Student: The target is the DUF3284 domain-containing protein from Marinilactibacillus.

Target sequence: MKIDKKLKISTDQFYKQLIRSIQNDILTQTGEEVLEHELEGYSYDKNFPNNQIATMTITEIIHNKIYEYKMVTDKNIIVSRYTISSQEKNTCEVEYEEHVEFEGALQSLNDSFMGSVMMYFKKRRFASMLSNVERTVNKNESNE

Starting minibinder: QTMEEELEEAEKENKKILKIIVEGLRKIKKIFKKKGDNKGAEKVEKLIKAVKEYFEIQLMSLKQEFRDIFYFQEEKENN

Modelled complex:
Amino acid sequence: MKIDKKLKISTDQFYKQLIRSIQNDILTQTGEEVLEHELEGYSYDKNFPNNQIATMTITEIIHNKIYEYKMVTDKNIIVSRYTISSQEKNTCEVEYEEHVEFEGALQSLNDSFMGSVMMYFKKRRFASMLSNVERTVNKNESNE
Amino acid sequence: QTMEEELEEAEKENKKILKIIVEGLRKIKKIFKKKGDNKGAEKVEKLIKAVKEYFEIQLMSLKQEFRDIFYFQEEKENN
């Protein structure tokens, strides 16, 4: 899955959301405070609600530009990458790329019409979520 | 809280679609059993399991996407 979206917030504002989210997740899951410059290469286990456990590894961090991680379970590998660029002041372009390695019959389902339909809904939902981030960041600035 | 509401709606949509697909497959499996085609029924049961696993992985991906871009603020002090 690949999505490009232009947001009316700065690269700093968007990147800060990503970093705060991963720092908070690490704190919640491990009790450890991890600084931005310590994130690359950091790995931890996290629980998902359906009794799934994933090993999360932050694979690349470039300030205001790149945030990438890898989640590994017994059944799949998910690699997610955010690439952030600035074209104008107070805007950013966000590229999100997700690759899921499925095994066996799951790969066949993902290659089928079902996978195409699922991809459409995921892209639409993620784009809506990015727009909500934009509104939330702008609302918080207005309240300051 | 619109972001959490969007995640909850997406989860409900996925579960509803999954339920419809699984119910349809179970009807097909029943047809195979009535015909005595046990091998066909087994293939349908394997497909049901694969569809359920596929949706669980997509739900995990969705939750992680939500977590990436949304910071949880403490809203549960009143629980």

Tutor: Every structure and outcome we discuss is a computational prediction, and none comes from an assay.

Student: What does N14Y+I69F do as the first step?

Tutor: It comes out ahead in the prediction and becomes the running best. In the binder's second helix, I69 reaches only the target's M129 and V133, while F69 also meets F14, L18, Y82 and L130. In the first helix, Y14 rests on the target's M118, which N14 only grazes. Filling a hydrophobic pocket with the larger ring is a plausible reason, though either swap may contribute.

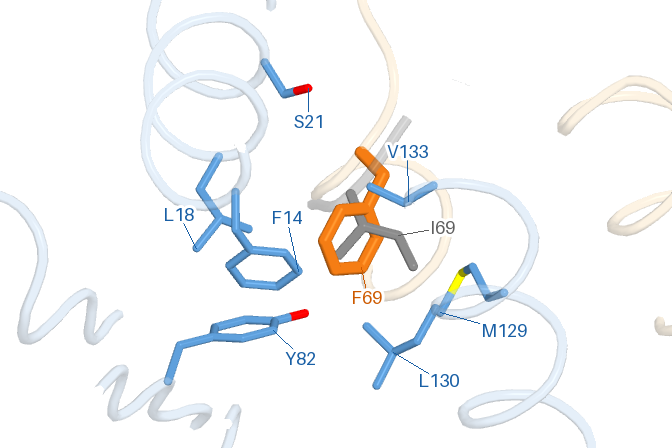
I69F among target residues F14, L18, Y82, M129, L130 and V133, with the old side chain gray, the new one orange and the target's residues blue. Each close-up shows one of several predicted models, with close polar atoms joined by dashes; the discussion ignores those that don't recur across predictions.

Student: What about Y71T+K76F, toward the end of the second helix?

Tutor: Predicted affinity is about the same, so neither is kept. T71 lies against the target's R20 and S21, where Y71 only brushes S21. F76 finds T136, V137 and N140, while K76 has no lasting partner. Added contact here brings no evident gain.

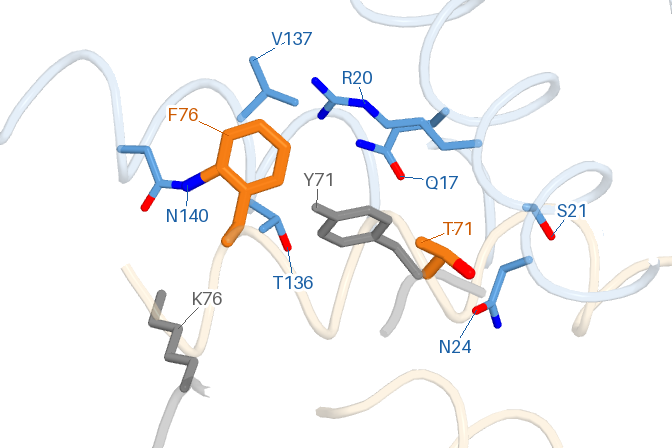
Y71T+K76F with target residues R20, S21, T136, V137 and N140.

Student: And M3I+Y54N?

Tutor: That pair underperforms in silico and is dropped. Y54, in the second helix, lies among the target's F102, L109, N110, M114 and M118 and hydrogen-bonds to N110. The small, polar N54 retains only F102 and M114. In the first helix, I3 loses M3's hold on the target's M129, N132 and V133. Either loss could matter.

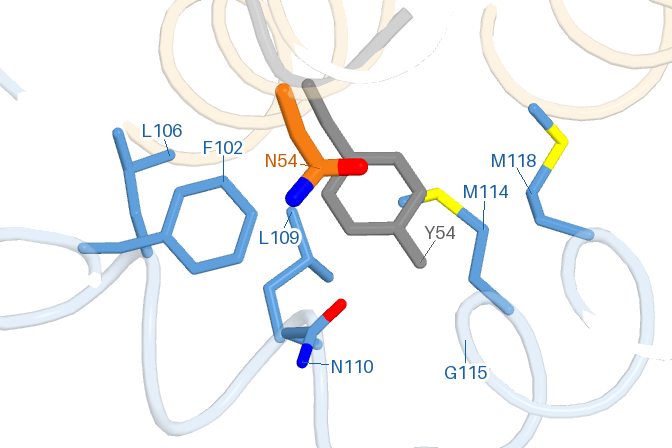
Y54N beside target residues F102, L109, N110, M114 and M118.

Student: How does E9N+Y54K fare?

Tutor: Predicted affinity is far lower, and it is discarded. Position 9 just skims the target's R125 either way. K54 keeps a hydrogen bond to N110 and adds one to L109's backbone, but loses M114 and M118. I infer that hydrogen bonds cannot make up for replacing a ring with a charge in this greasy patch.

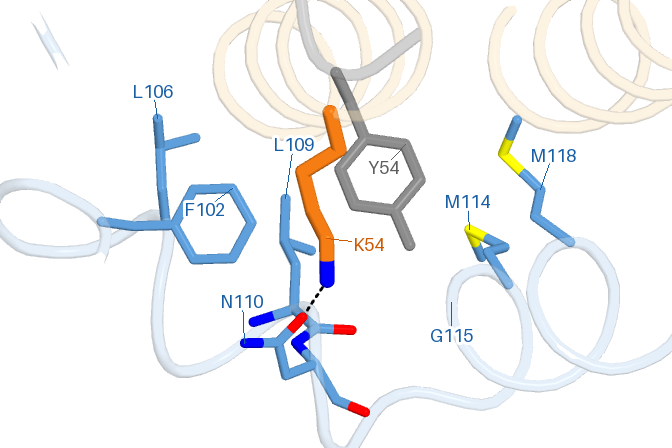
Y54K with target residues F102, L109, N110, M114 and M118.

Student: Next is M3Q+I57L.

Tutor: It draws level with the running best in the prediction and is not adopted. Q3 trades methionine's nonpolar contacts for a hydrogen bond to the backbone of the target's M129. L57, in the second helix, keeps the target's N76 and F102 and adds K75. Since M3 seems replaceable, Y54N is the likelier culprit in the earlier M3I+Y54N step.

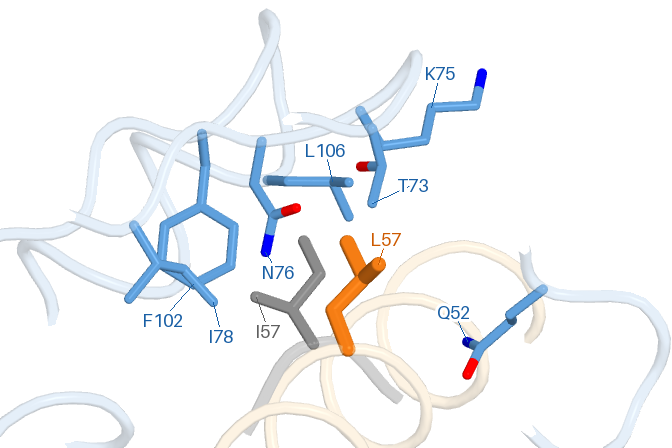
I57L near target residues K75, N76 and F102.

Student: What happens with E9M alone?

Tutor: No real change in affinity is expected, and E9 stays. The glutamate is only loosely in reach of the target's R125, and methionine finds no consistent partner, so little seems at stake here.

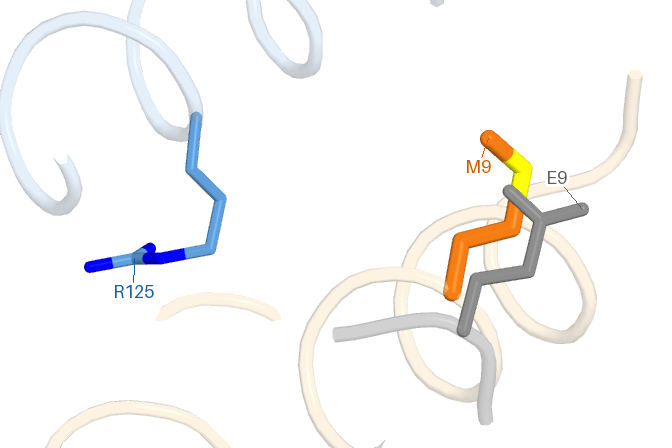
E9M and the target's R125.

Student: And R67K?

Tutor: The two tie in silico, so R67 remains. Both side chains put a positive charge from the second helix near the target's positive K46, and the swap leaves that presumed repulsion in place.

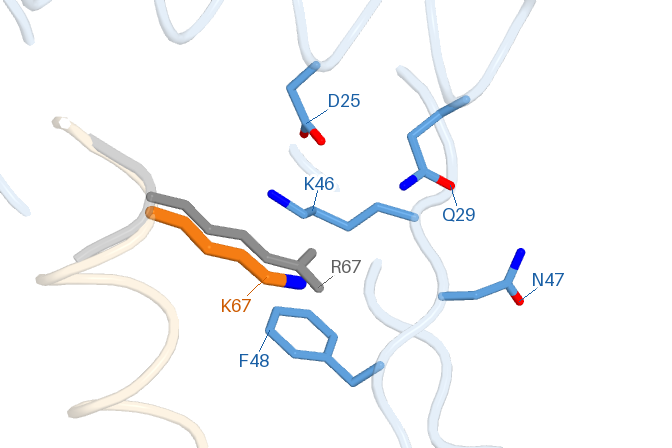
R67K near target residues D25, K46, N47 and F48.

Student: What does K63Q+E65K do in the same helix?

Tutor: It is expected to enhance affinity, and both swaps enter the running best. E65 sits near the target's E98, negative beside negative. K65 forms a salt bridge with it instead, keeps Y96 and F126, and reaches the target's M1 and M129. Q63 adds the target's F48 to the existing P49 contact. Relieving the charge conflict is an attractive explanation, but this step cannot separate the swaps.

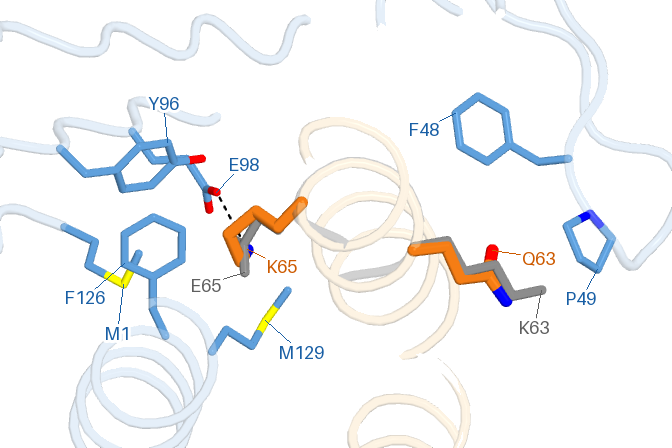
K63Q+E65K with target residues M1, F48, P49, Y96, E98, F126 and M129.

Student: How about Y54F+F72Y?

Tutor: Predicted affinity hardly moves, and we keep the running best. F54 touches the same target residues as tyrosine without the hydrogen bond to N110. Taken with the asparagine and lysine variants, that suggests the ring matters more than the hydroxyl. Y72 loses F72's contacts with the target's Q17, T136 and V137, at no apparent cost.

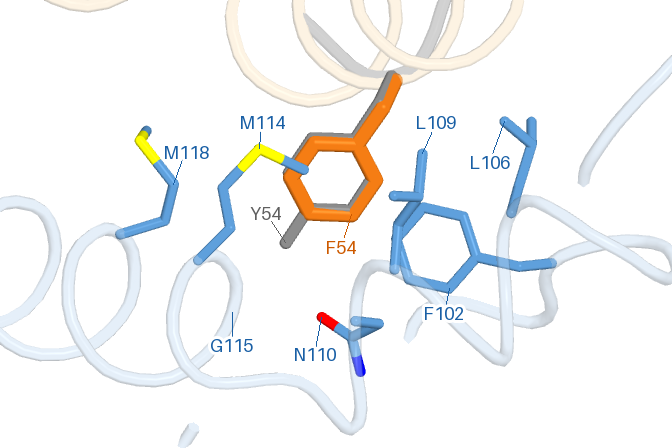
Y54F among target residues F102, L109, N110, M114 and M118.

Student: Then I17W+Q64D?

Tutor: This one comes out behind in the prediction and is set aside. In the first helix, W17 leans on the target's F121 just as I17 does. In the second, D64 turns Q64's hydrogen bond with the target's K46 into a salt bridge, keeps F48, Y69 and M71, and hydrogen-bonds to Y69. Those contacts don't explain the decline. Burying a charge could be costly, as could fitting in tryptophan.

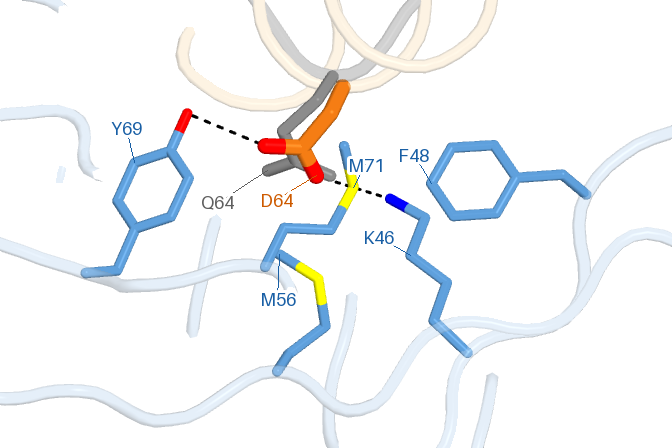
Q64D with target residues K46, F48, Y69 and M71.

Student: What about E6F+Q64Y?

Tutor: It is expected to reduce affinity, so it goes no further. In the first helix, F6 still touches the target's S128 and M129 but gives up E6's salt bridge to R125 and hydrogen bonds to S128 and N132. Y64 hydrogen-bonds to the target's Y44 instead of K46, and exchanges M71 for M56. Glutamine may suit that partly polar site better, but both of its replacements come with a second swap.

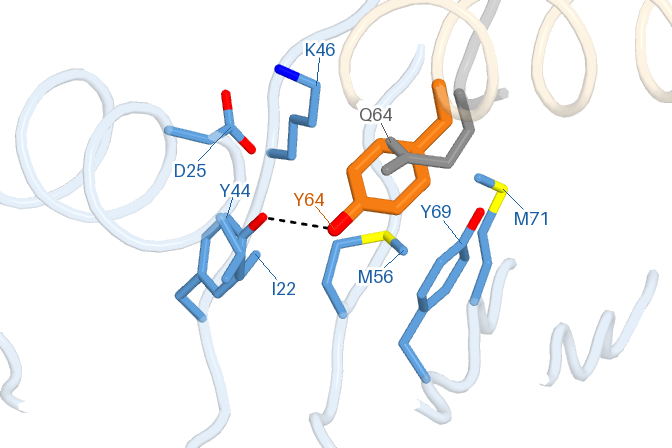
Q64Y with target residues Y44, K46, M56, Y69 and M71.

Student: And F72I by itself?

Tutor: It performs about equally in silico, and F72 stays. Isoleucine keeps the target's Q17 and T136 and touches V133 in place of V137. This position seems not to need a ring.

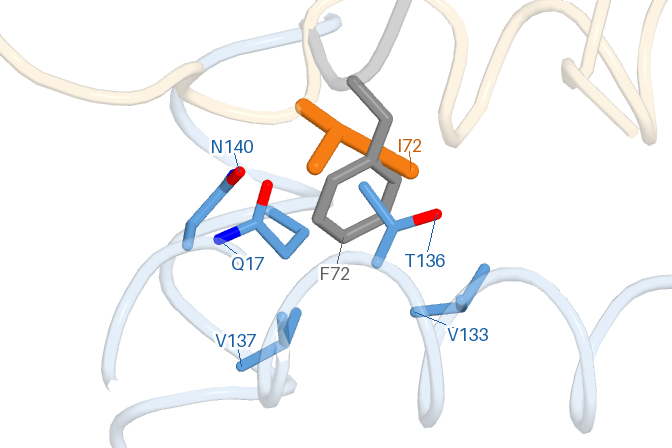
F72I beside target residues Q17, V133, T136 and V137.

Student: What comes of L47I+E56Y, both in the second helix?

Tutor: The prediction is essentially unchanged, and neither carries forward. L47's faint contact with the target's L109 disappears. Y56 rests on the target's N50 and makes a backbone hydrogen bond to Q52, which E56 scarcely reaches. Both positions look peripheral.

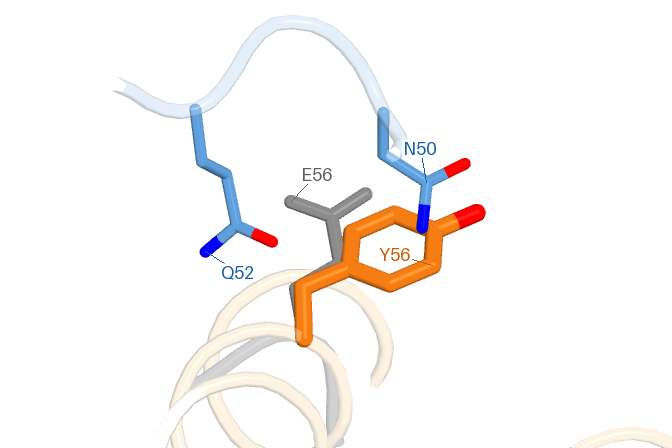
E56Y near target residues N50 and Q52.

Student: How does I57M+F69Q do?

Tutor: It falls far behind in the prediction and is rejected. M57 keeps the same target partners, N76 and F102. Q69 touches the target's F126, M129 and L130 and hydrogen-bonds to L130's backbone, but loses F14, L18, Y82 and V133. The likely cause is a polar amide leaving the hydrophobic pocket poorly filled, which fits the earlier gain with phenylalanine.

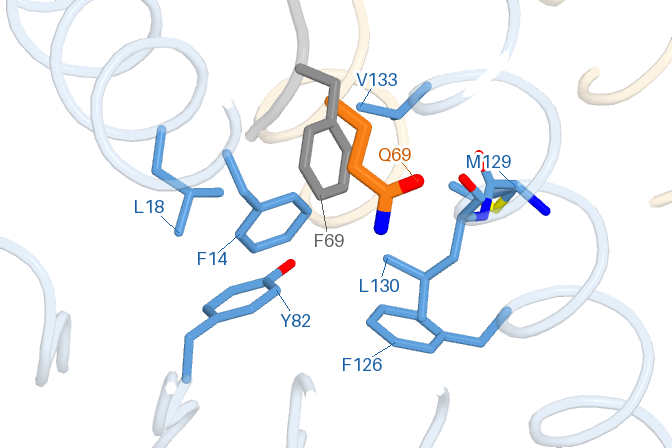
F69Q among target residues F14, L18, Y82, F126, M129, L130 and V133.

Student: What about Q1M, at the binder's tip?

Tutor: Predicted affinity holds steady, and Q1 is retained. This loop residue hydrogen-bonds to the target's N132 through its own backbone, which methionine does too.

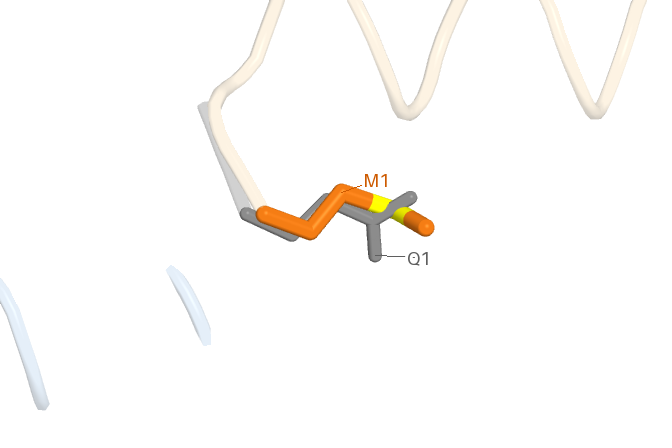
Q1M, with no target residue close enough to be drawn.

Student: And E6I+K65Q?

Tutor: It roughly matches the running best in silico and is not kept. I6 gives up its predecessor's salt bridge and hydrogen bonds but lies against the target's S128, M129 and N132. Q65 replaces the salt bridge to the target's E98 with hydrogen bonds to E98 and Y96. So avoiding a negative charge at 65 may matter more than supplying a positive one. E6's polar contacts also look dispensable, which shifts suspicion for the E6F+Q64Y result toward the bulky rings.

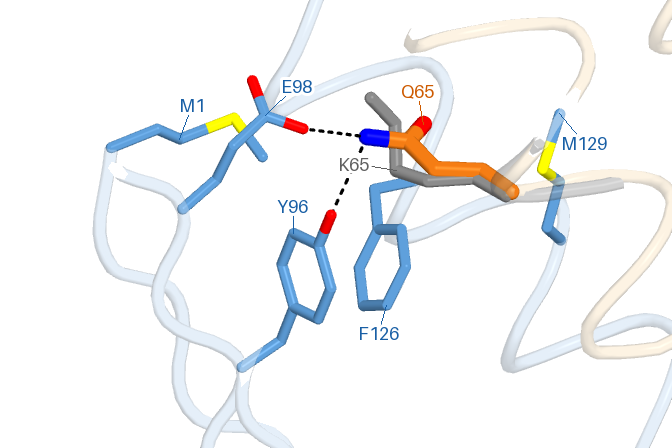
K65Q with target residues M1, Y96, E98, F126 and M129.

Student: What does A10G do in the first helix?

Tutor: It outperforms the running best in silico and takes its place. A10 presses on the target's R125, while glycine hardly reaches it, and elsewhere the binder's F69 picks up the target's F126. Glycine usually destabilizes helices, and the contacts offer no clear explanation. Perhaps removing the methyl group lets the binder settle differently.

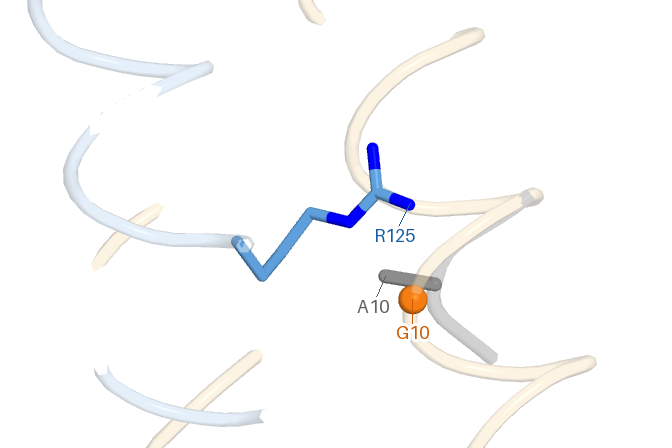
A10G beside the target's R125.

Student: How about Q58M?

Tutor: Affinity is predicted to be much the same, so Q58 stays. Both residues reach the target's M118 and K122 from the second helix. Methionine loses the hydrogen bond to K122 and gains F102, apparently an even trade.

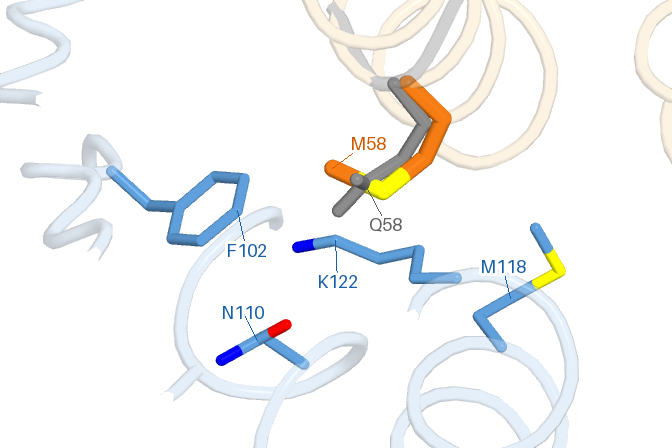
Q58M with target residues F102, M118 and K122.

Student: And G10E+D68T?

Tutor: Predicted affinity is lower, and the running best stands. E10 forms a salt bridge with the target's R125, while the binder's E6 loses its own. In the second helix, T68 keeps the backbone hydrogen bond to the target's S21 but loses D68's hydrogen bonds and close fit with Y69 and Y82. That loss is a plausible cause, though putting a side chain back at 10 may also hurt.

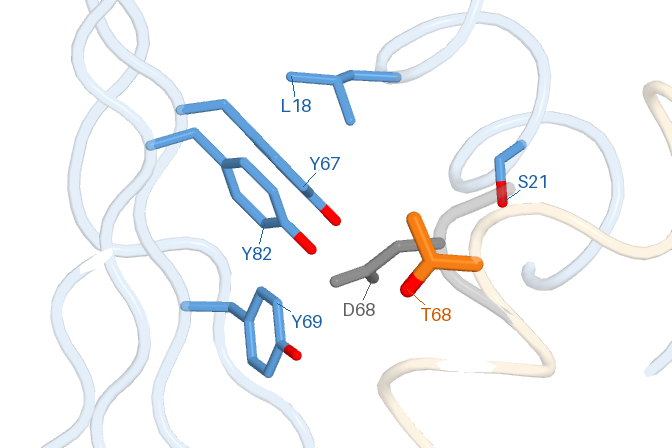
D68T with target residues S21, Y69 and Y82.

Student: Which design is best overall?

Tutor: The one carrying A10G+N14Y+K63Q+E65K+I69F. It comes out far ahead of the start in the prediction, with a confidently modelled interface.

Final sequence: QTMEEELEEGEKEYKKILKIIVEGLRKIKKIFKKKGDNKGAEKVEKLIKAVKEYFEIQLMSLQQKFRDFFYFQEEKENN

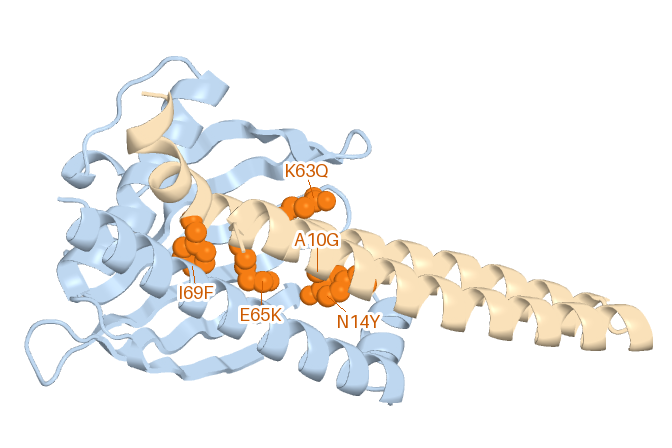
The whole final complex, with the target pale blue, the binder pale orange and the side chains that differ from the start as orange spheres.

Student: What does this target want from a binder?

Tutor: The predictions favor two aromatic anchors on the binder's second helix: phenylalanine at 69, in the pocket lined by the target's F14, L18, Y82, L130 and V133, and tyrosine or phenylalanine at 54, against F102, L109 and M114. Between them, they favor glutamine at 64 by the target's K46, lysine or glutamine at 65 by E98, and aspartate at 68 for the target's Y69 and Y82. These preferences are inferred from paired swaps, and Y14 and Q63 likewise come without separate evidence. Only glycine at 10 shows a predicted gain on its own.

Binder positions 1, 9, 58 and 72 look tolerant, and extra contacts at the margins bring little. The predictions argue against replacing either anchor with a polar or charged side chain, putting a negative charge beside the target's E98, or giving up a snug fit for a new hydrogen bond or salt bridge.